Side-chain swaps in a minibinder against TRAF2

The target is TNF receptor-associated factor 2 (TRAF2).

Target sequence: MAAASVTPPGSLELLQPGFSKTLLGTKLEAKYLCSACRNVLRRPFQAQCGHRYCSFCLASILSSGPQNCAACVHEGIYEEGISILESSSAFPDNAARREVESLPAVCPSDGCTWKGTLKEYESCHEGRCPLMLLEHHHHHH

Starting binder: GRLRRESARFREEVREELKRIVREGGASTIVVIIMLEVAEDLRDKFPDVPDEELLEIIKEIFRRFIERLREARRERRQ

This is the structural model for those sequences.
């Protein structure tokens, strides 16, 4: 069985909310952040109200059915009929995905010198950083 | 050729797995959309991996995604 032949890049990305903000460094902007997890958008969706969410975060919020958009409430812009998060009115935000994936990124692990685009980070480095793997091996608290 | 025939079977198998998940009450429309996008991305990302091997990886990813959503729901209720 050749099960070990598959390279394990970000194949488990669905299991995580947004990317670490430190990836973007000084390029970090609010428009790149998930309205729920406040990390860098991963596979973004746009809600009817215009707020953006990571796929995992929005799916999690909607697991119990439609919900008010907490971001609209917090920002003081709640509007009945529009500030509702529903599966039927949210859709993939491919423009936001392309924009975020093209941004320059650096690995957030201390001491790592990896640089690339966020897309390259997700495909080639995330979950595979030697310094992050070494830290987890030694940390037992 | 052969990879193309296996790709058609691959897409059919992904759809059948999603039907099972929906029937079990584990997936809303948004979850189905997300899972289909991930399956397509992974097929593109690993063009040299045989369909059967990739399908097993995708099924495990789907299972773990559903499990993580259930965990998140339980945490919000408590």
């Amino acid at each position: 069985m050749a099960a070990a032949s598959v390279t394990p890049p970000g194949s488990l990305e669905l299991l995580q909310p947004g990317f670490s903000k430190t990836l973007l460094g000084t390029k970090l902007e609010a428009k790149y952040l998930c309205s729920a997890c406040r990390n860098v958008l991963r596979r973004p969706f746009q809600a009817q109200c215009g707020h953006r969410y990571c796929s995992f975060c929005l799916a999690s919020i909607l697991s119990s059915g439609p919900q008010n958009c907490a971001a609209c409430v917090h920002e003081g812009i709640y509007e009945e009929g529009i500030s509702i998060l529903e599966s039927s009115s949210a859709f993939p935000d491919n423009a936001a995905r392309r924009e975020v994936e093209s941004l320059p990124a650096v690995c957030p692990s201390d001491g790592c010198t990896w640089k690339g685009t966020l897309k390259e980070y997700e495909s080639c480095h995330e979950g595979r950083c030697p310094l992050m793997l070494l830290e987890h091996h030694h940390h037992h608290h | 050729g052969r990879l193309r025939r296996e790709s058609a079977r691959f897409r059919e198998e992904v759809r059948e797995e999603l039907k099972r998940i929906v029937r079990e009450g584990g997936a809303s429309t948004i979850v189905v959309i997300i899972m289909l996008e991930v399956a397509e991305d992974l097929r593109d990302k690993f063009p040299d991996v045989p369909d059967e091997e990739l399908l097993e990886i995708i099924k495990e990813i789907f299972r773990r995604f559903i499990e993580r959503l259930r965990e998140a729901r339980r945490e919000r209720r408590q």

Nothing here was measured, and every structure and outcome comes from computational prediction.

The first variant, E37V, is predicted to stabilize the complex. Glu37, in the binder's second helix, lies against target Pro92, and valine keeps that contact, although binder Val38 loses touch with target Arg43. A small nonpolar side chain probably suits the proline ring better than a carboxylate does. This variant becomes the parent, the design on which further swaps are made.

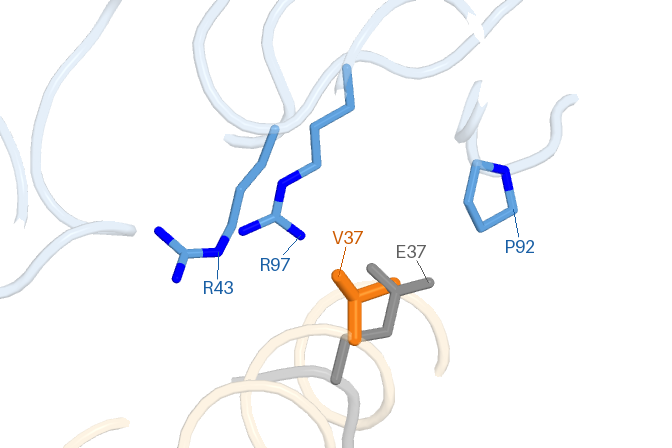
E37V beside target Arg43, Pro92 and Arg97, with the old side chain in gray, the new one in orange and target residues in blue. In every panel, a dashed line is a polar contact in that particular model; the discussion ignores those that don't recur across predictions.

T29Y is predicted to be neutral. Thr29, early in the second helix, only grazes target Ser87, and the much larger tyrosine does no more. Binder Ile57 loses its contact with target Val6 at no evident cost. The parent is unchanged.

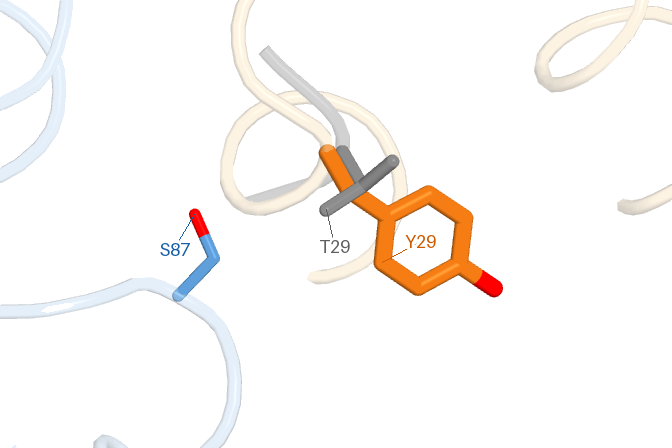
T29Y near target Ser87.

L69Y is expected to hurt badly and is dropped. Leu69, in the binder's third helix, nestles against Phe56, Ala59 and Ser60 on a target helix. With tyrosine there, the binder has no reliable placement, so there are no new contacts to inspect. A plausible reading is that the space fits leucine but not a long, rigid ring.

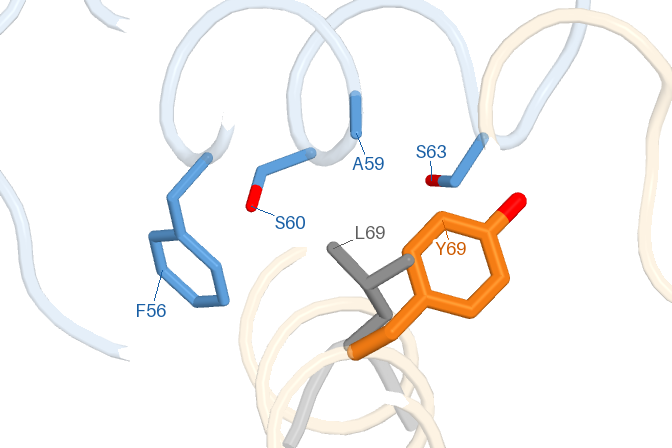
L69Y with target Phe56, Ala59, Ser60 and Ser63.

The pair F46L/L69Y is also predicted to be strongly deleterious. Binder Phe46 sits in a loop with no consistent target contact in the parent, and the docking is again uncertain. L69Y does this much damage alone, so all we learn about F46L is that it offers no rescue.

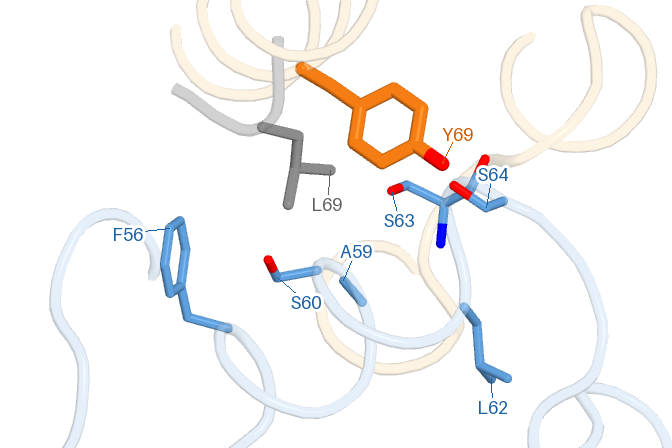
L69Y from the double variant, overlaid on the parent's pose near target Phe56, Ala59 and Ser60.

With R73Y, the predicted stability hardly moves. Arg73 in the third helix rests against target Ser63, while tyrosine reaches the neighboring Ser64. Trading one serine contact for another appears to be an even exchange, and the parent keeps arginine.

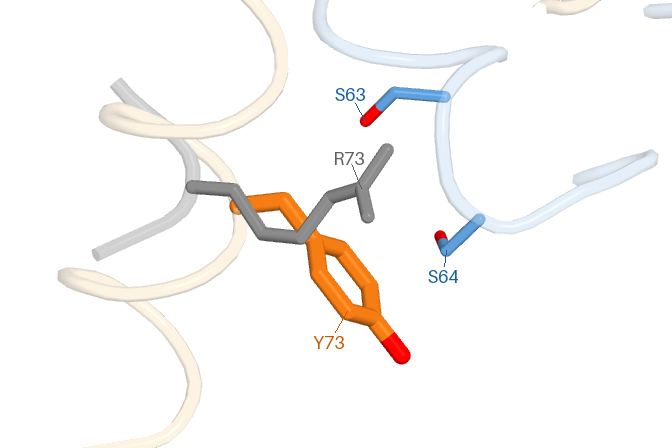
R73Y beside target Ser63 and Ser64.

I57A is expected to make little difference. Ile57, also in the third helix, contacts Val6 near the start of the target chain, and alanine only brushes it. Since most of the side chain can go, this contact probably contributes little. The swap is not kept.

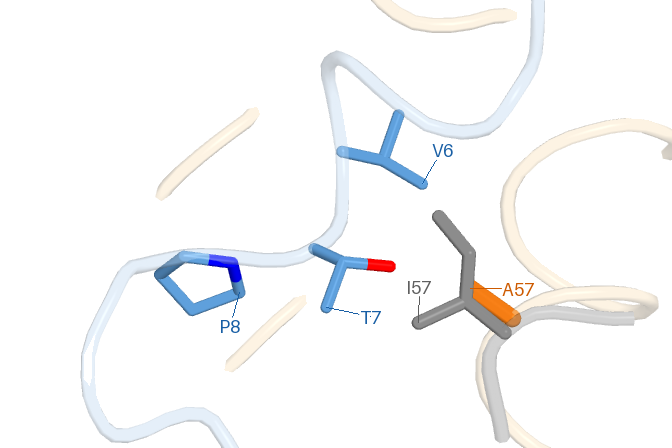
I57A near target Val6, Thr7 and Pro8.

I61R is predicted to destabilize the complex. In the parent, third-helix Ile61 makes only glancing contact with target Leu12. Arginine reaches target Leu14, while binder Arg64 loses its contact with Leu12. Putting a charge among these leucines may cost more than the new contact returns, and isoleucine stays.

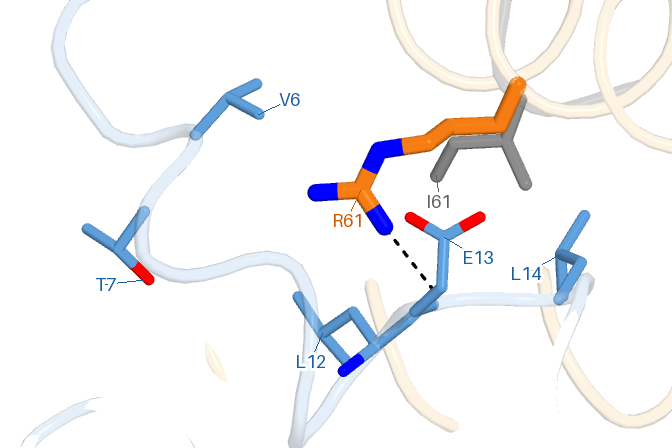
I61R with target Leu12, Glu13 and Leu14.

R68N comes out as strongly deleterious in the prediction. Arg68 in the third helix lightly touches target Leu15, Pro17 and Phe56, and asparagine retains only the light contact with Leu15. The binder also shifts. Its Ile30 and Ile33 leave target Phe45, and its Ser28 trades a hydrogen bond to target Ser87 for a backbone one to Ser63. New contacts from binder Ile34 to target Leu58 and binder Val37 to target Phe45 do not compensate. Arginine's reach may help set the pose, though its faint contacts hardly explain so large a loss.

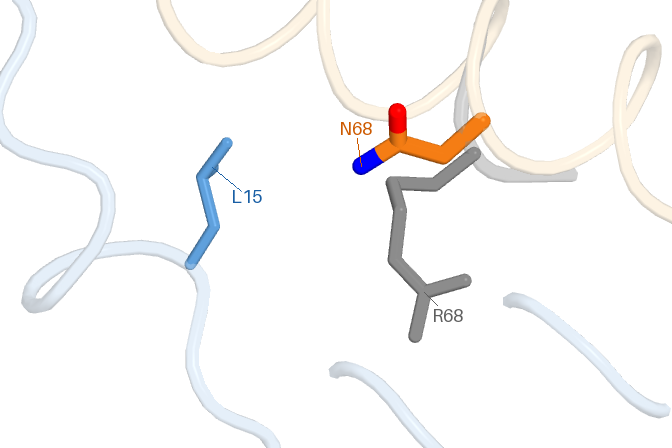
R68N near target Leu15, with the old binder overlaid on the new pose.

Combining I57V/L69Q is expected to hurt severely. The parent's Ile57 meets target Val6 and its Leu69 meets target Phe56, Ala59 and Ser60, but the variant cannot be placed with confidence. Because position 57 tolerates alanine, suspicion falls on the polar glutamine in a largely nonpolar spot, although this pair does not isolate it.

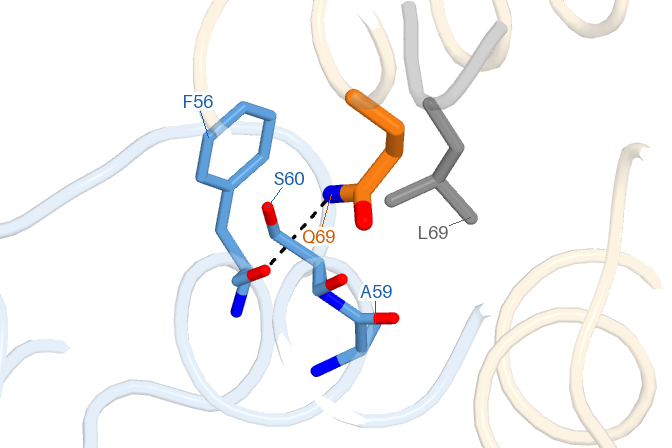
L69Q with target Phe56, Ala59 and Ser60.

L69F is predicted to destabilize the complex greatly, again leaving no dependable pose. Phenylalanine lacks tyrosine's hydroxyl, so that group cannot be the whole problem at this position. The target surface at Phe56, Ala59 and Ser60 seems to need leucine's shape as well as its nonpolar character.

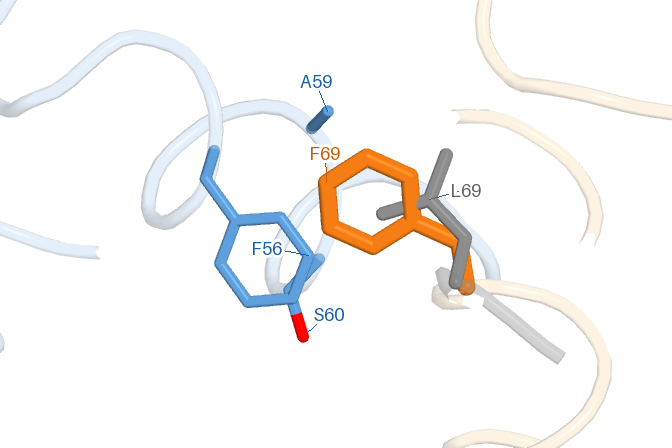
L69F overlaid on the parent's pose, with target Phe56, Ala59 and Ser60.

For V38I/D41Q, the prediction is a heavy loss of stability. Both positions are in the second helix, where Val38 contacts target Leu14 and Asp41 forms salt bridges with target Arg43 and Arg97. The variant has no trustworthy docking. Losing the negative charge is the obvious suspect, but the bulkier isoleucine could contribute too. Neither swap is kept.

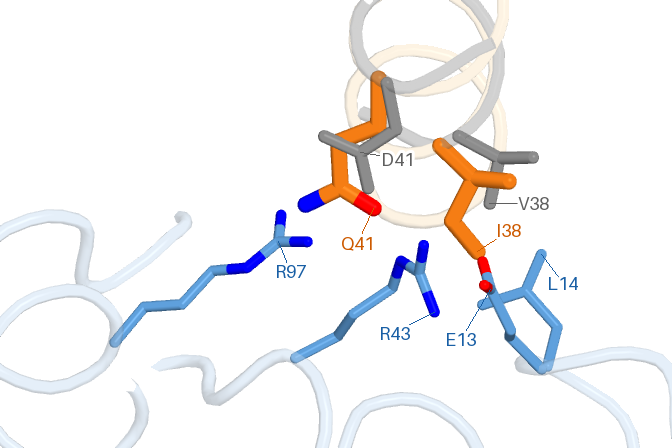
V38I/D41Q overlaid on the parent's pose, near target Leu14, Arg43 and Arg97.

I33P/R64L is predicted to be beneficial. Second-helix Ile33 lies against target Phe45 and Pro92, whereas proline just skims target Ser87. In the third helix, Arg64 contacts target Leu12, and its replacement meets Leu15, a natural nonpolar pairing. The binder moves as well: its Ser28 gives up target Ser87 for a backbone hydrogen bond to Ser63 and a contact with Ser64, and its Ile30 leaves target Phe45 and Ser87 for Gly65. Proline often disrupts helices but may be tolerated this near the start of one. Neither swap can be credited separately, and both join E37V in the new parent.

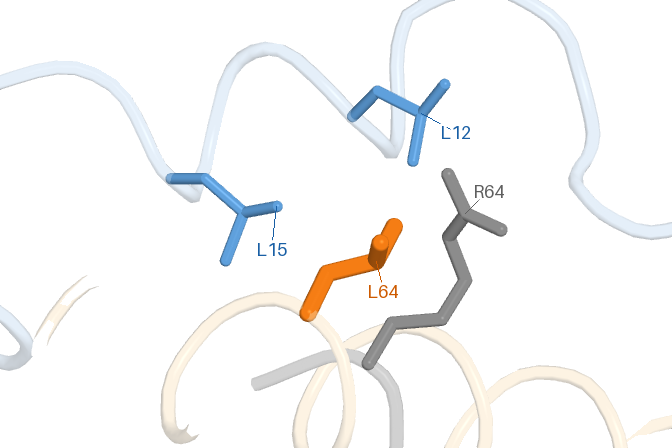
R64L with target Leu12 and Leu15.

On this parent, D41Q alone is expected to hurt a great deal. Asp41 bridges target Arg43 and Arg97, and with glutamine the binder has no convincing placement. An amide can hydrogen bond but cannot balance two positive charges, which suggests that these salt bridges are an anchor. Aspartate stays.

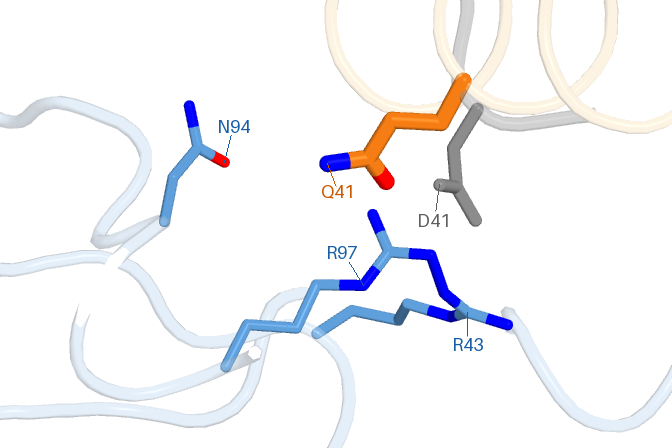
D41Q with target Arg43, Asn94 and Arg97.

T29Y, retried in the shifted pose, is again predicted to be neutral. Neither threonine nor tyrosine makes a lasting target contact here, so the ring apparently has nothing to offer, and it is not adopted.

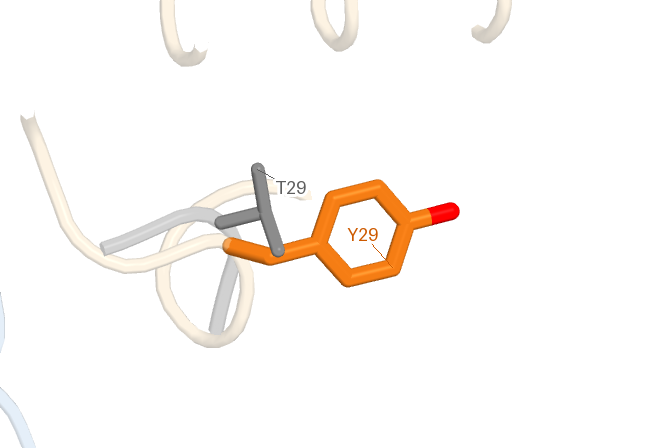
T29Y, with no target residue close enough to be shown.

A large predicted destabilization follows I34M. Ile34, in the second helix, sits among target Phe45, Ser55, Leu58, Ala59 and Ser87, and methionine keeps all but Ser87. Nearby, binder Val37 moves from target Pro92 to Arg43, binder Ser28 loses target Ser64, and binder Ile30 gains target Ser87. These modest changes do not fully explain the result, but a compact, branched side chain may fit better than a long, flexible one.

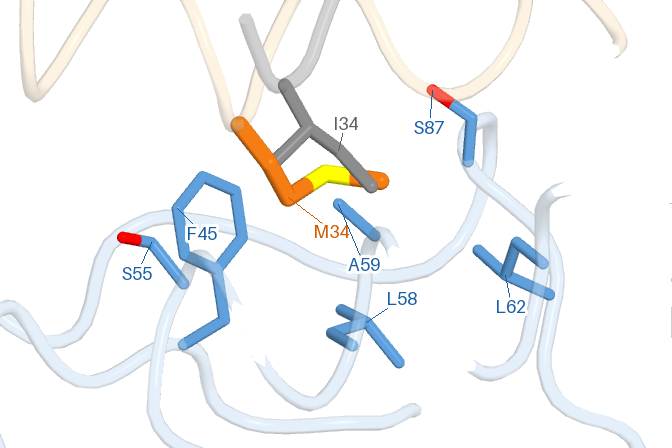
I34M among target Phe45, Ser55, Leu58, Ala59 and Ser87.

F62L is expected to help. Phe62 in the third helix touches target Phe56, while leucine has no regular target contact, so the gain is probably indirect. The pose shifts, with binder Ser28 and Thr29 both hydrogen bonding to target Ser87 and Ser28 meeting target Leu62. The contacts with target Ser63, Ser64 and Gly65 gained with I33P/R64L disappear. The smaller side chain may let the helices settle more comfortably, and F62L is carried into the parent.

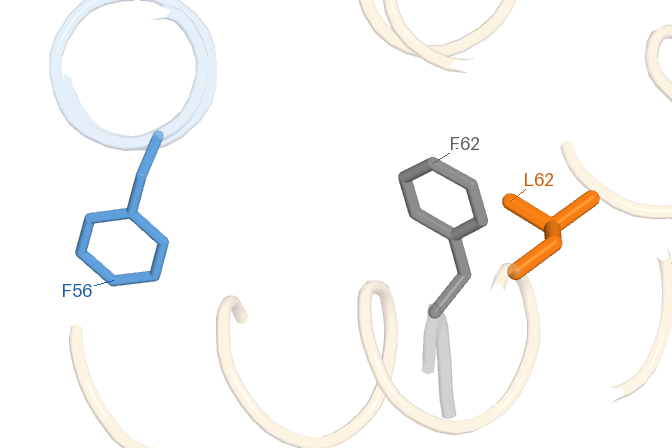
F62L near target Phe56.

I34T is predicted to be severely deleterious. Threonine touches target Phe45 and Ser55, just as isoleucine does in this pose. Elsewhere, binder Ile61 gains target Leu15, and binder Arg73 loses a hydrogen bond to the backbone of target Ser63. Threonine is branched but smaller and polar, and methionine is nonpolar but unbranched, so the site seems to need isoleucine's combination of shape and greasiness.

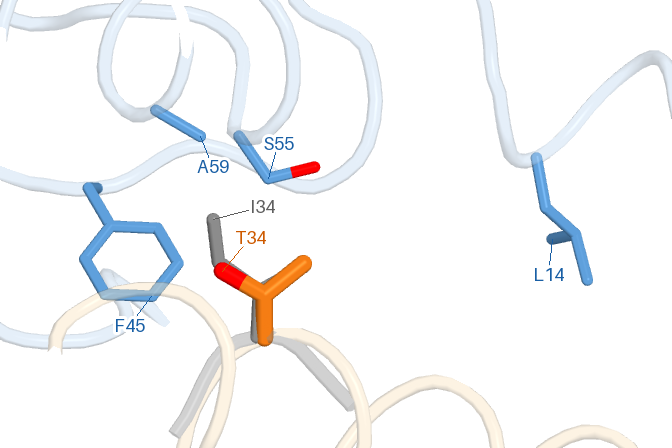
I34T with target Phe45, Ser55 and Ala59.

The double swap V31S/I34M is expected to hurt substantially. In the parent's second helix, Val31 grazes target Ala59 and Ile34 meets target Phe45 and Ser55, while the variant finds no reliable pose. I34M alone was very costly on the previous parent, so the effect of the serine is unresolved. Both are discarded.

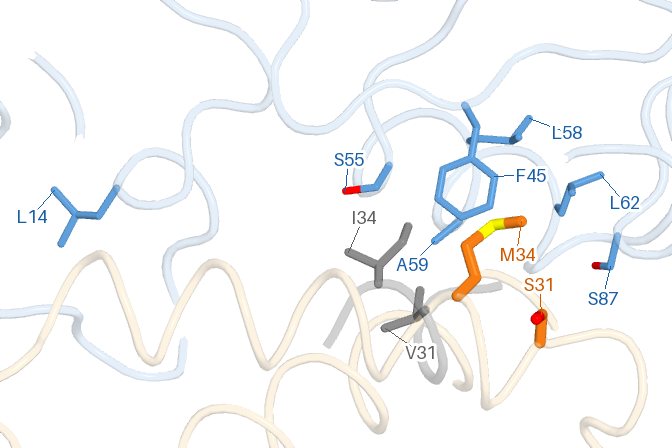
V31S/I34M near target Phe45, Ser55, Leu58 and Ala59.

E40D/I61M leaves the predicted stability about where it was. Second-helix position 40 has no persistent target contact with either acid. Methionine keeps Ile61's contact with target Ser11 and adds Leu14. Arginine also reached Leu14 and did harm, which fits a preference for uncharged side chains here, though methionine is only tested in this pair. The parent stands.

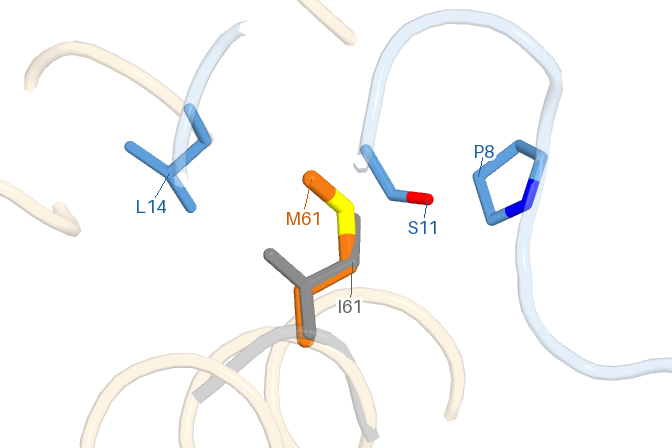
I61M with target Pro8, Ser11 and Leu14.

The best design overall carries I33P/E37V/F62L/R64L. It is predicted to be far better than the start, with a confidently modelled interface.

Final binder: GRLRRESARFREEVREELKRIVREGGASTIVVPIMLVVAEDLRDKFPDVPDEELLEIIKEILRLFIERLREARRERRQ

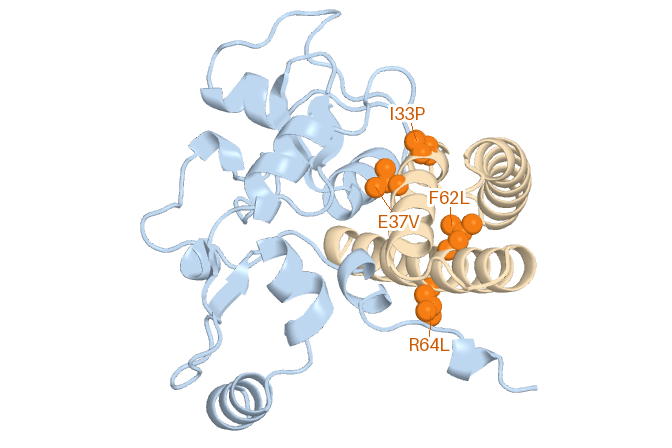
The final complex, with the target in pale blue, the binder in pale orange and the changed side chains as orange spheres.

For this target, the predictions favor a closely fitted nonpolar core with a charged anchor beside it. Keep binder Ile34 against target Phe45 and Ser55, binder Leu69 against target Phe56, Ala59 and Ser60, and binder Asp41 between target Arg43 and Arg97. The long Arg68 is also favored, and in the final model it contacts target Leu15 and Phe56 and hydrogen bonds to the Leu15 backbone. Binder Ile30 and Phe65 fill out the nonpolar surface, though neither was varied.

Around that core, the predictions prefer valine at binder position 37 by target Pro92, leucine over phenylalanine at 62, and Pro33 with Leu64 as a pair. Binder positions 29, 57 and 73 tolerate the swaps tried without gaining from them. Avoid aromatic rings at 69, methionine or threonine at 34, loss of the negative charge at 41, asparagine at 68 and arginine at 61.